Scientist: The target is a DUF35 domain-containing protein from Enterobacteriaceae: MMELMAKYSTLFSWCVLAFFLYLTVKGLREPTGNAKLIKDCATQRGWYGPEKEGVLETWEPLKSTRKGEYFLFHFIIVIDRKAQKKKAAAFINANDIARLKPGLKLRIKYQGLLTKKIAVADIIFDESSQET

The starting binder is a nanobody, numbered sequentially along its chain: QVQLVESGGGMVQPGGSLRLSCAASGFTFNTAIMSWVRRAPGKGPEWVSDIFVPLNETWYADSVKGRFTISRDNAKNTLYLQMNSLKPEDTALYYCARRGIDGDPSYDHWGQGTQVTVSS

The two are predicted to dock like this:
């Protein structure tokens, strides 16, 4: 009886270790939070699917890179006459950061529901608004 | 301090036209959904029209389609309602309102209203 219980306790411990290993690998392979948003923005050029226009409300920095900066955009889209706030990463050349303002039109790409994969594909700047 | 101030109401005869204005301040107008809502005597509020200001996307209640036109001037932070072919049933207190966000159909700010009276 005790030897059988020790055997099953060892099996249980191995299952727990395998589960924690699974969670660790999953965490390393599937980014969450802001890292997911950045990955979606970086890979959106390969997405096929619907696009929608959004309107920039606010933005905050996420990550600097050598080629430019990722920002978290807070924007508004309208579906069936209902405004919805959404968040997505946008990649911005350093020269364009000063051109950001509320009300800019955004081209938004998504796959599946808007809550699953969403990214800013393009920022439509007012051509007369900025000289630096 | 959000402010919405309506103007342009008055008395007109049936078939007449009137243009309402709503001066907006205290918020970013170019990210808003703005609405016209009316309240006829003895009735509850009735939605008239919406505009998504930055993209100029517009919606109308069936009762006003083809007769009313919502518009805005972003430089003046002003919302408009052009009302043509007015009928006695259009008599109401007309409010400018800002819609809530995240799918909420409620309005988070209202103006004082401007009276429109259509009578023979």
């Amino acid at each position: 009886m005790m030897e059988l219980m020790a055997k099953y306790s060892t099996l249980f411990s191995w299952c727990v270790l395998a589960f924690f290993l699974y969670l660790t690998v999953k965490g390393l392979r599937e980014p969450t939070g802001n890292a997911k948003l950045i990955k979606d923005c970086a890979t959106q050029r390969g997405w096929y699917g619907p696009e929608k226009e959004g309107v920039l409300e606010t933005w905050e920095p996420l990550k600097s890179t050598r080629k430019g900066e990722y920002f978290l955009f807070h924007f508004i889209i309208v579906i069936d006459r209902k405004a919805q706030k959404k968040k997505a990463a946008a990649f911005i050349n350093a020269n364009d950061i000063a051109r950001l303002k509320p009300g800019l039109k955004l081209r938004i790409k998504y796959q599946g529901l808007l809550t699953k994969k969403i990214a800013v594909a393009d920022i439509i700047f007012d051509e007369s608004s900025q000289e630096t | 301090q959000v402010q919405l101030v309506e103007s342009g109401g008055g008395m007109v005869q049936p078939g007449g036209s009137l243009r309402l204005s709503c001066a907006a301040s205290g918020f970013t107008f170019n990210t808003a959904i703005m609405s016209w809502v009316r309240r006829a005597p003895g009735k509850g509020p009735e939605w008239v029209s919406d505009i998504f200001v930055p993209l100029n996307e517009t919606w109308y209640a069936d009762s006003v389609k083809g007769r009313f036109t919502i518009s805005r001037d972003n430089a003046k932070n002003t919302l408009y309602l052009q009302m043509n072919s007015l009928k006695p049933e259009d008599t109401a207190l007309y409010y400018c309102a800002r819609r809530g966000i995240d799918g909420d159909p409620s309005y988070d700010h209202w103006g004082q209203g401007t009276q429109v009276t259509v009578s023979s």

Colleague: Every structure and effect on binding here is a prediction, presumably a reasonable guess, and none is measured.

Scientist: What does F52→L do in the binder's CDR2?

Colleague: It is predicted to be harmful. F52 rests against a hydrophobic patch formed by target V55, I76 and V78, and with leucine the binder cannot be placed reliably. The patch probably needs a broad aromatic ring to cover it. The starting design remains the incumbent.

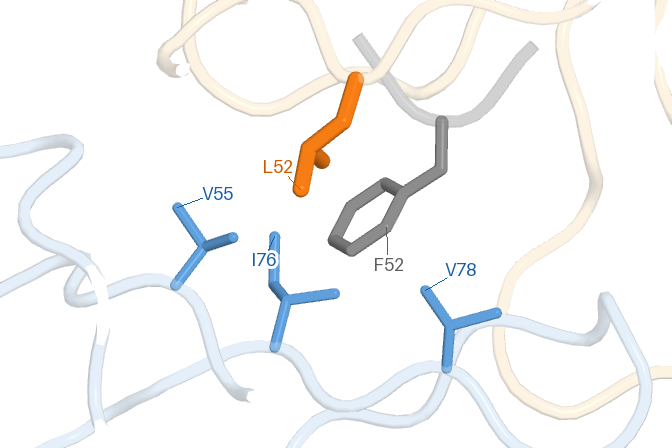
F52→L beside target V55, I76 and V78, with the old side chain gray, the new one orange and target residues blue. In every panel, a dashed line is a polar contact in that particular model; a bond that most other predictions lack is treated as absent in the text.

Scientist: And R99→Q, in CDR3?

Colleague: This mutation is predicted to be helpful. Arginine only grazes target R81, whereas glutamine hydrogen-bonds to the backbone of target R81 and A83. Removing a positive charge near the target's basic R81 and K82 may let the loop settle closer. This mutant becomes the incumbent.

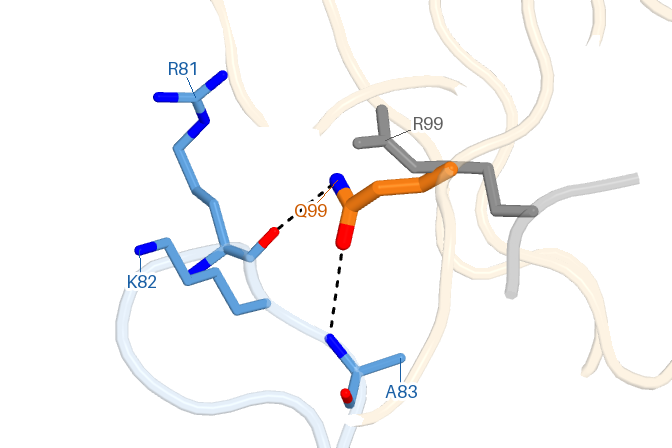
R99→Q with target R81, K82 and A83.

Scientist: How about F52→W/Y107→F?

Colleague: The pair is predicted to be harmless, with no real gain, so neither is kept. Tryptophan covers the same patch and also reaches target G54 and I77, while binder L55 loses its packing against target E53. Binder position 107 has no lasting contact either way. A larger aromatic seems tolerable at 52, though the pair does not isolate its effect.

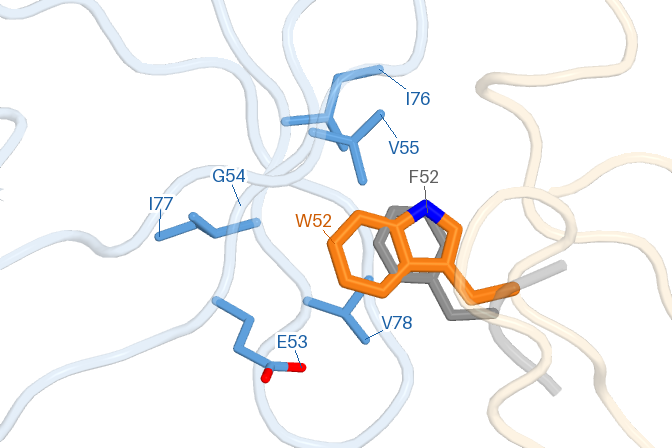
F52→W with target E53, G54, V55, I76, I77 and V78.

Scientist: What happens with D102→E in CDR3?

Colleague: The prediction is that it is harmful. D102 pairs backbone to backbone with target A83, lies against Q84 and K85, and hydrogen-bonds to the K85 backbone. Glutamate retains only the A83 bond. Since the charge is unchanged, its extra methylene probably spoils the fit along this target strand. Aspartate stays.

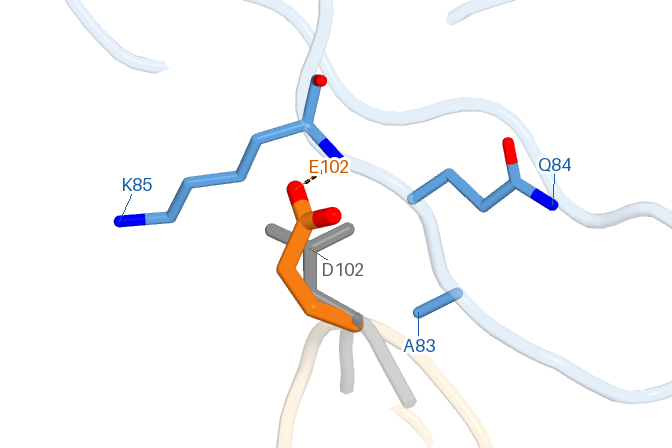
D102→E beside target A83, Q84 and K85.

Scientist: And G100→P/S106→D, in the same loop?

Colleague: Together they are predicted to be helpful, and both join the incumbent. The contacts do not explain why: binder position 100 just brushes target A83 before and after, and 106 has no stable contact. Proline might stiffen the loop, or aspartate might suit the target's positive charge, but neither mutation can be credited alone.

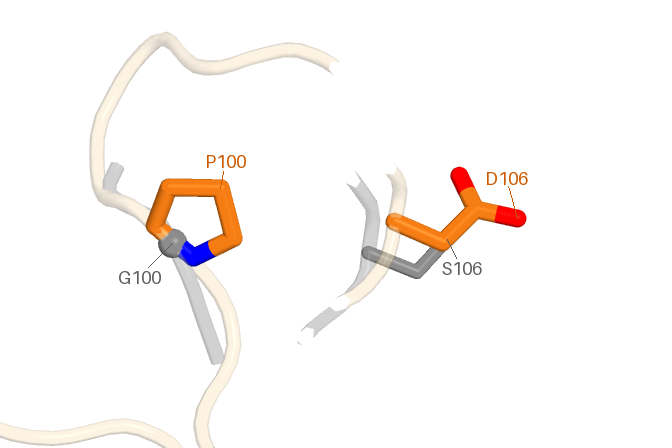
G100→P/S106→D, with no target residue near enough to draw.

Scientist: What about N56→G in CDR2?

Colleague: That is expected to be harmless, leaving binding about the same. Neither residue engages the target steadily, so this side chain appears to matter little. The incumbent keeps N56.

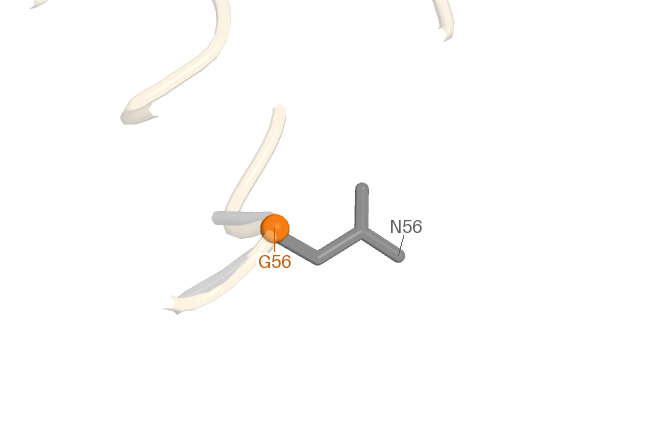
N56→G, with no target residue close enough to show.

Scientist: Next door, what does L55→R do?

Colleague: It is predicted to be very harmful. Leucine nestles against target E53, G54, V55 and K105, while the arginine mutant has no dependable bound arrangement. Although E53 offers an opposite charge, a long, charged side chain may fit poorly beside V55 and K105. L55 is retained.

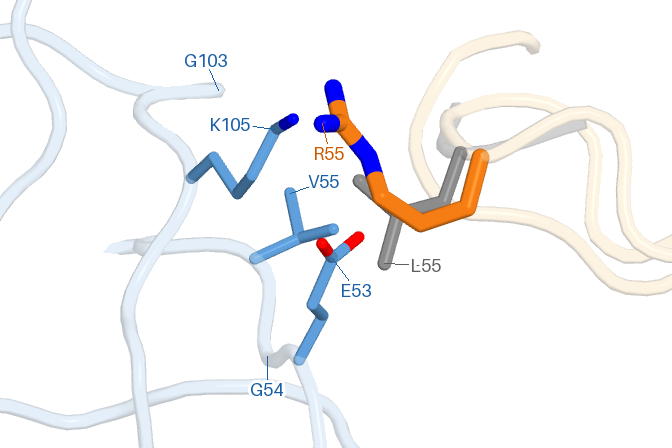
L55→R among target E53, G54, V55, G103 and K105.

Scientist: How does E57→A fare, also in CDR2?

Colleague: It comes out as harmful in the prediction. Binder E57 sits near the like charge of target E53, but also forms a salt bridge with target K52. Alanine loses both interactions, which suggests that the attraction outweighs the repulsion. The incumbent is unchanged.

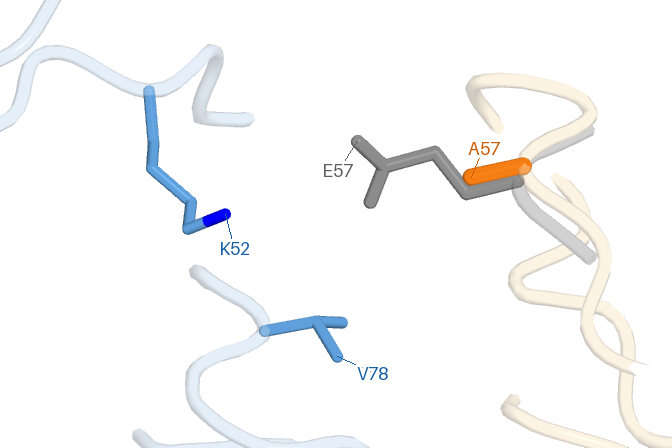
E57→A with target K52 and V78.

Scientist: Back in CDR3, what about Q99→D?

Colleague: Aspartate is predicted to be harmful there. In the current incumbent's model, Q99 only skims target R81, K82 and A83. D99 packs against target K82 and forms a salt bridge with it, and binder I33 gains contact with that lysine too. These added contacts do not explain the setback. Perhaps stripping water from the carboxylate costs more than the bridge returns. Q99 stays.

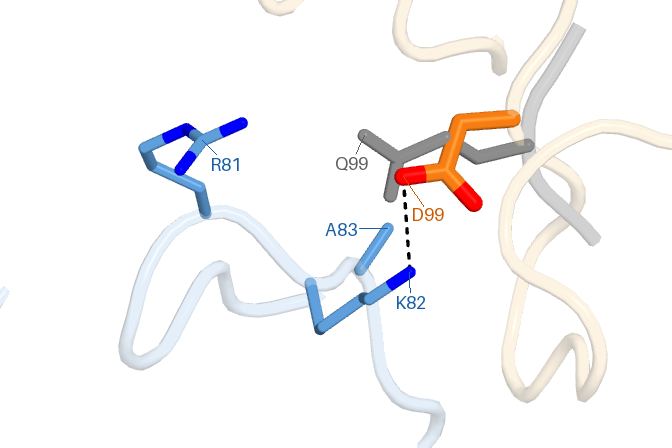
Q99→D beside target R81, K82 and A83.

Scientist: And D102→T?

Colleague: This mutation is predicted to be harmful and is dropped. Threonine holds none of aspartate's contacts with target A83, Q84 and K85 steadily, even the backbone pairing. It is small and polar, but its hydroxyl apparently cannot substitute for a well-placed carboxylate.

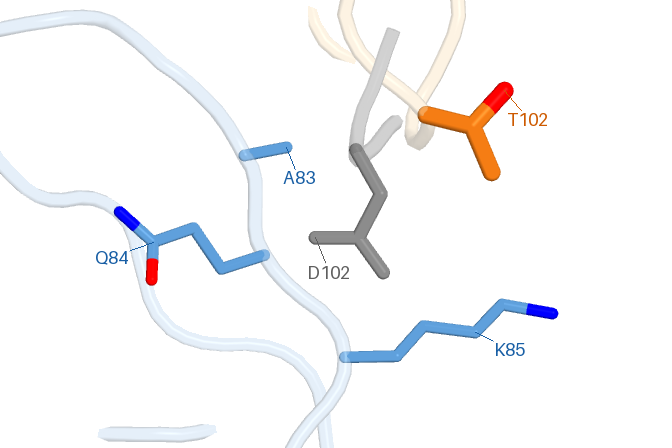
D102→T with target A83, Q84 and K85.

Scientist: What does P54→W do in CDR2?

Colleague: The predicted effect is severely harmful. Proline sits against target V55, and with tryptophan no convincing complex emerges. The bulky ring may not fit, or the loop may depend on proline's restricted backbone. The incumbent keeps P54.

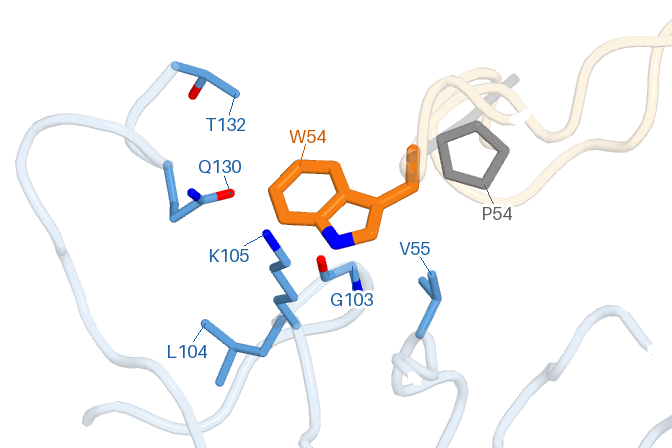
P54→W with nearby target residues, including V55, G103, L104 and K105.

Scientist: How about L55→F?

Colleague: Phenylalanine is expected to be harmful. It meets the same target residues as leucine, E53, G54, V55 and K105. Binder T31 also gains contact with target V55, and binder I101 with target I76, so the contacts offer no clear explanation. Taken with the arginine mutant, this suggests that the site prefers leucine's size and shape, and leucine remains.

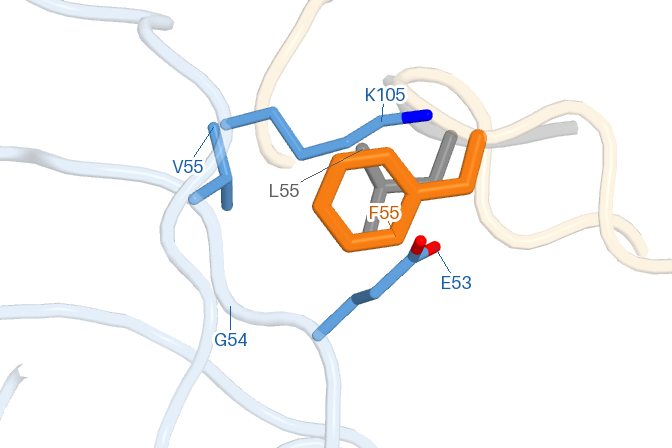
L55→F among target E53, G54, V55 and K105.

Scientist: What happens with D102→Y?

Colleague: It is predicted to be harmful. Tyrosine still leans on target K85, but the hydrogen bonds to target A83 and K85 disappear, and neither it nor binder I101 packs against target Q84. The large ring probably pushes the loop off the strand. D102 is kept.

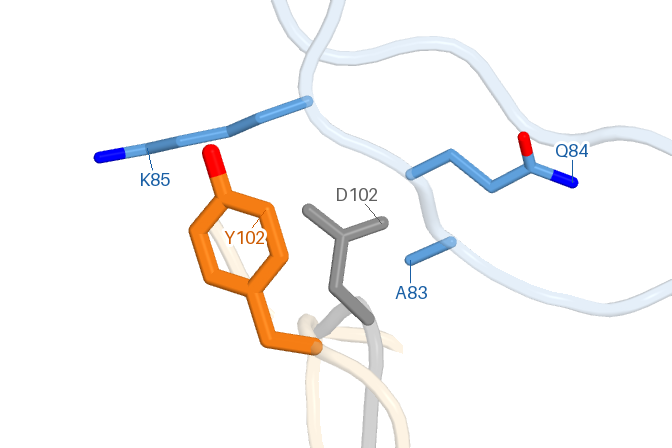
D102→Y beside target A83, Q84 and K85.

Scientist: And I33→M, in CDR1?

Colleague: Methionine is predicted to be helpful. In the incumbent, isoleucine packs only against target V78, while methionine reaches R81 and A83 as well. Its longer, unbranched chain likely fills the space between them better. M33 is carried into the new incumbent.

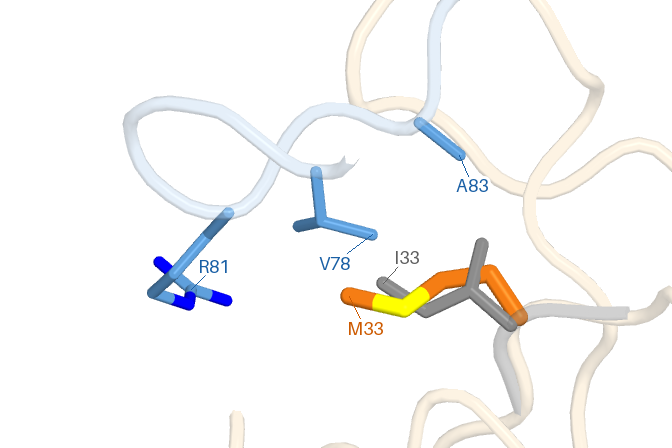
I33→M with target V78, R81 and A83.

Scientist: What about D102→I?

Colleague: That is predicted to be very harmful. Isoleucine loses aspartate's hydrogen bonds and scarcely reaches target A83 and K85. The disturbance also spreads: binder M33 loses target A83, binder L55 loses target G54, and binder E57 trades its salt bridge with target K52 for proximity to the target's negative E53. This suggests that D102, which stays, helps position the whole binder.

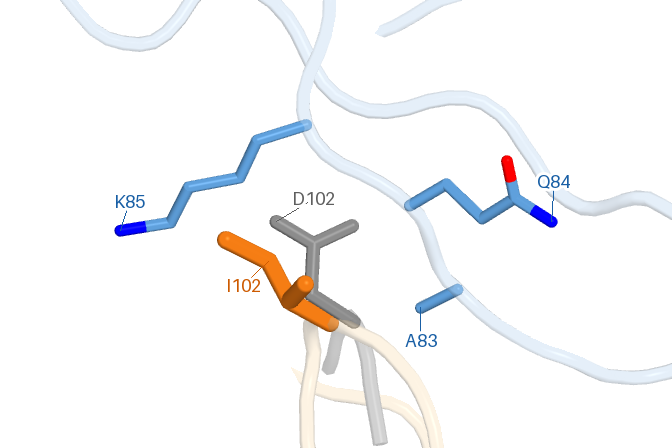
D102→I next to target A83, Q84 and K85.

Scientist: How does Q99→N fare?

Colleague: It is predicted to be harmless but no improvement, so Q99 remains. In this incumbent, glutamine hydrogen-bonds to the backbone of target R81 and A83 and rests against K82. Asparagine makes no persistent contact, so those bonds seem dispensable. Given that arginine and aspartate both fare worse than glutamine, being uncharged may matter more here.

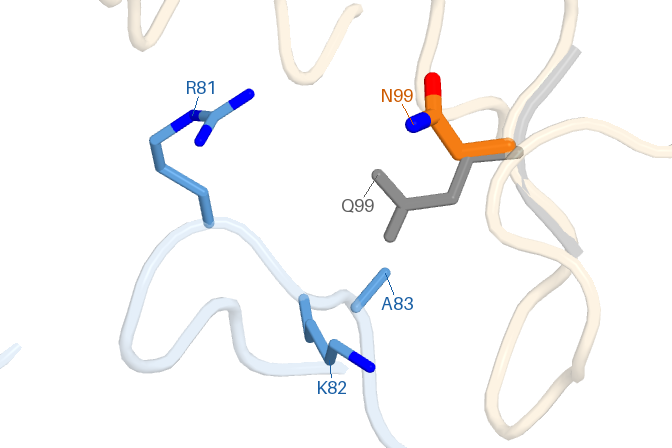
Q99→N with target R81, K82 and A83.

Scientist: Which design is best overall?

Colleague: The one carrying I33→M/R99→Q/G100→P/S106→D. It is predicted to be far better than the start, with moderate confidence in its modelled interface. Its sequence is: QVQLVESGGGMVQPGGSLRLSCAASGFTFNTAMMSWVRRAPGKGPEWVSDIFVPLNETWYADSVKGRFTISRDNAKNTLYLQMNSLKPEDTALYYCARQPIDGDPDYDHWGQGTQVTVSS

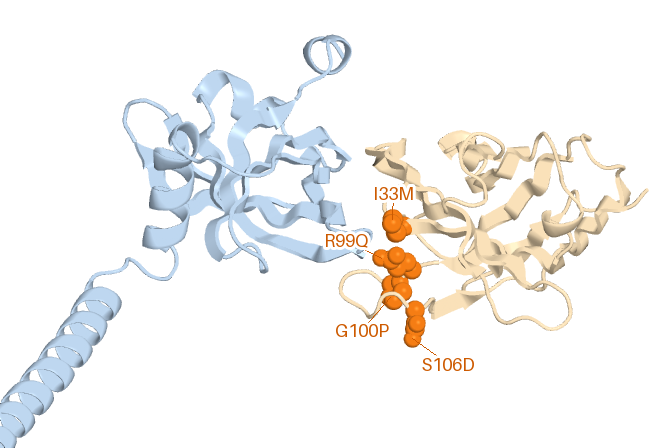
The whole final complex, with the target pale blue, the binder pale orange and side chains that differ from the start as orange spheres.

Scientist: So what does this target want from a binder?

Colleague: The predictions favor well-fitted hydrophobic cover over target V55, I76 and V78. On the binder, that means an aromatic ring at 52, compact proline at 54, leucine at 55 and flexible methionine at 33. They also favor aspartate at binder 102, hydrogen-bonded along the target strand from A83 to K85, and glutamate at binder 57, paired with target K52.

An uncharged amide suits binder 99, and P100 with D106 is favored as a pair. Binder W47, D50 and W59 meet target R81 in the final model, though no mutant tests their importance.

The predictions argue against replacing D102, even with glutamate, and against losing the ring at 52, enlarging 54 or 55, trimming 57 to alanine, or placing a charge at 99, even one that forms a salt bridge.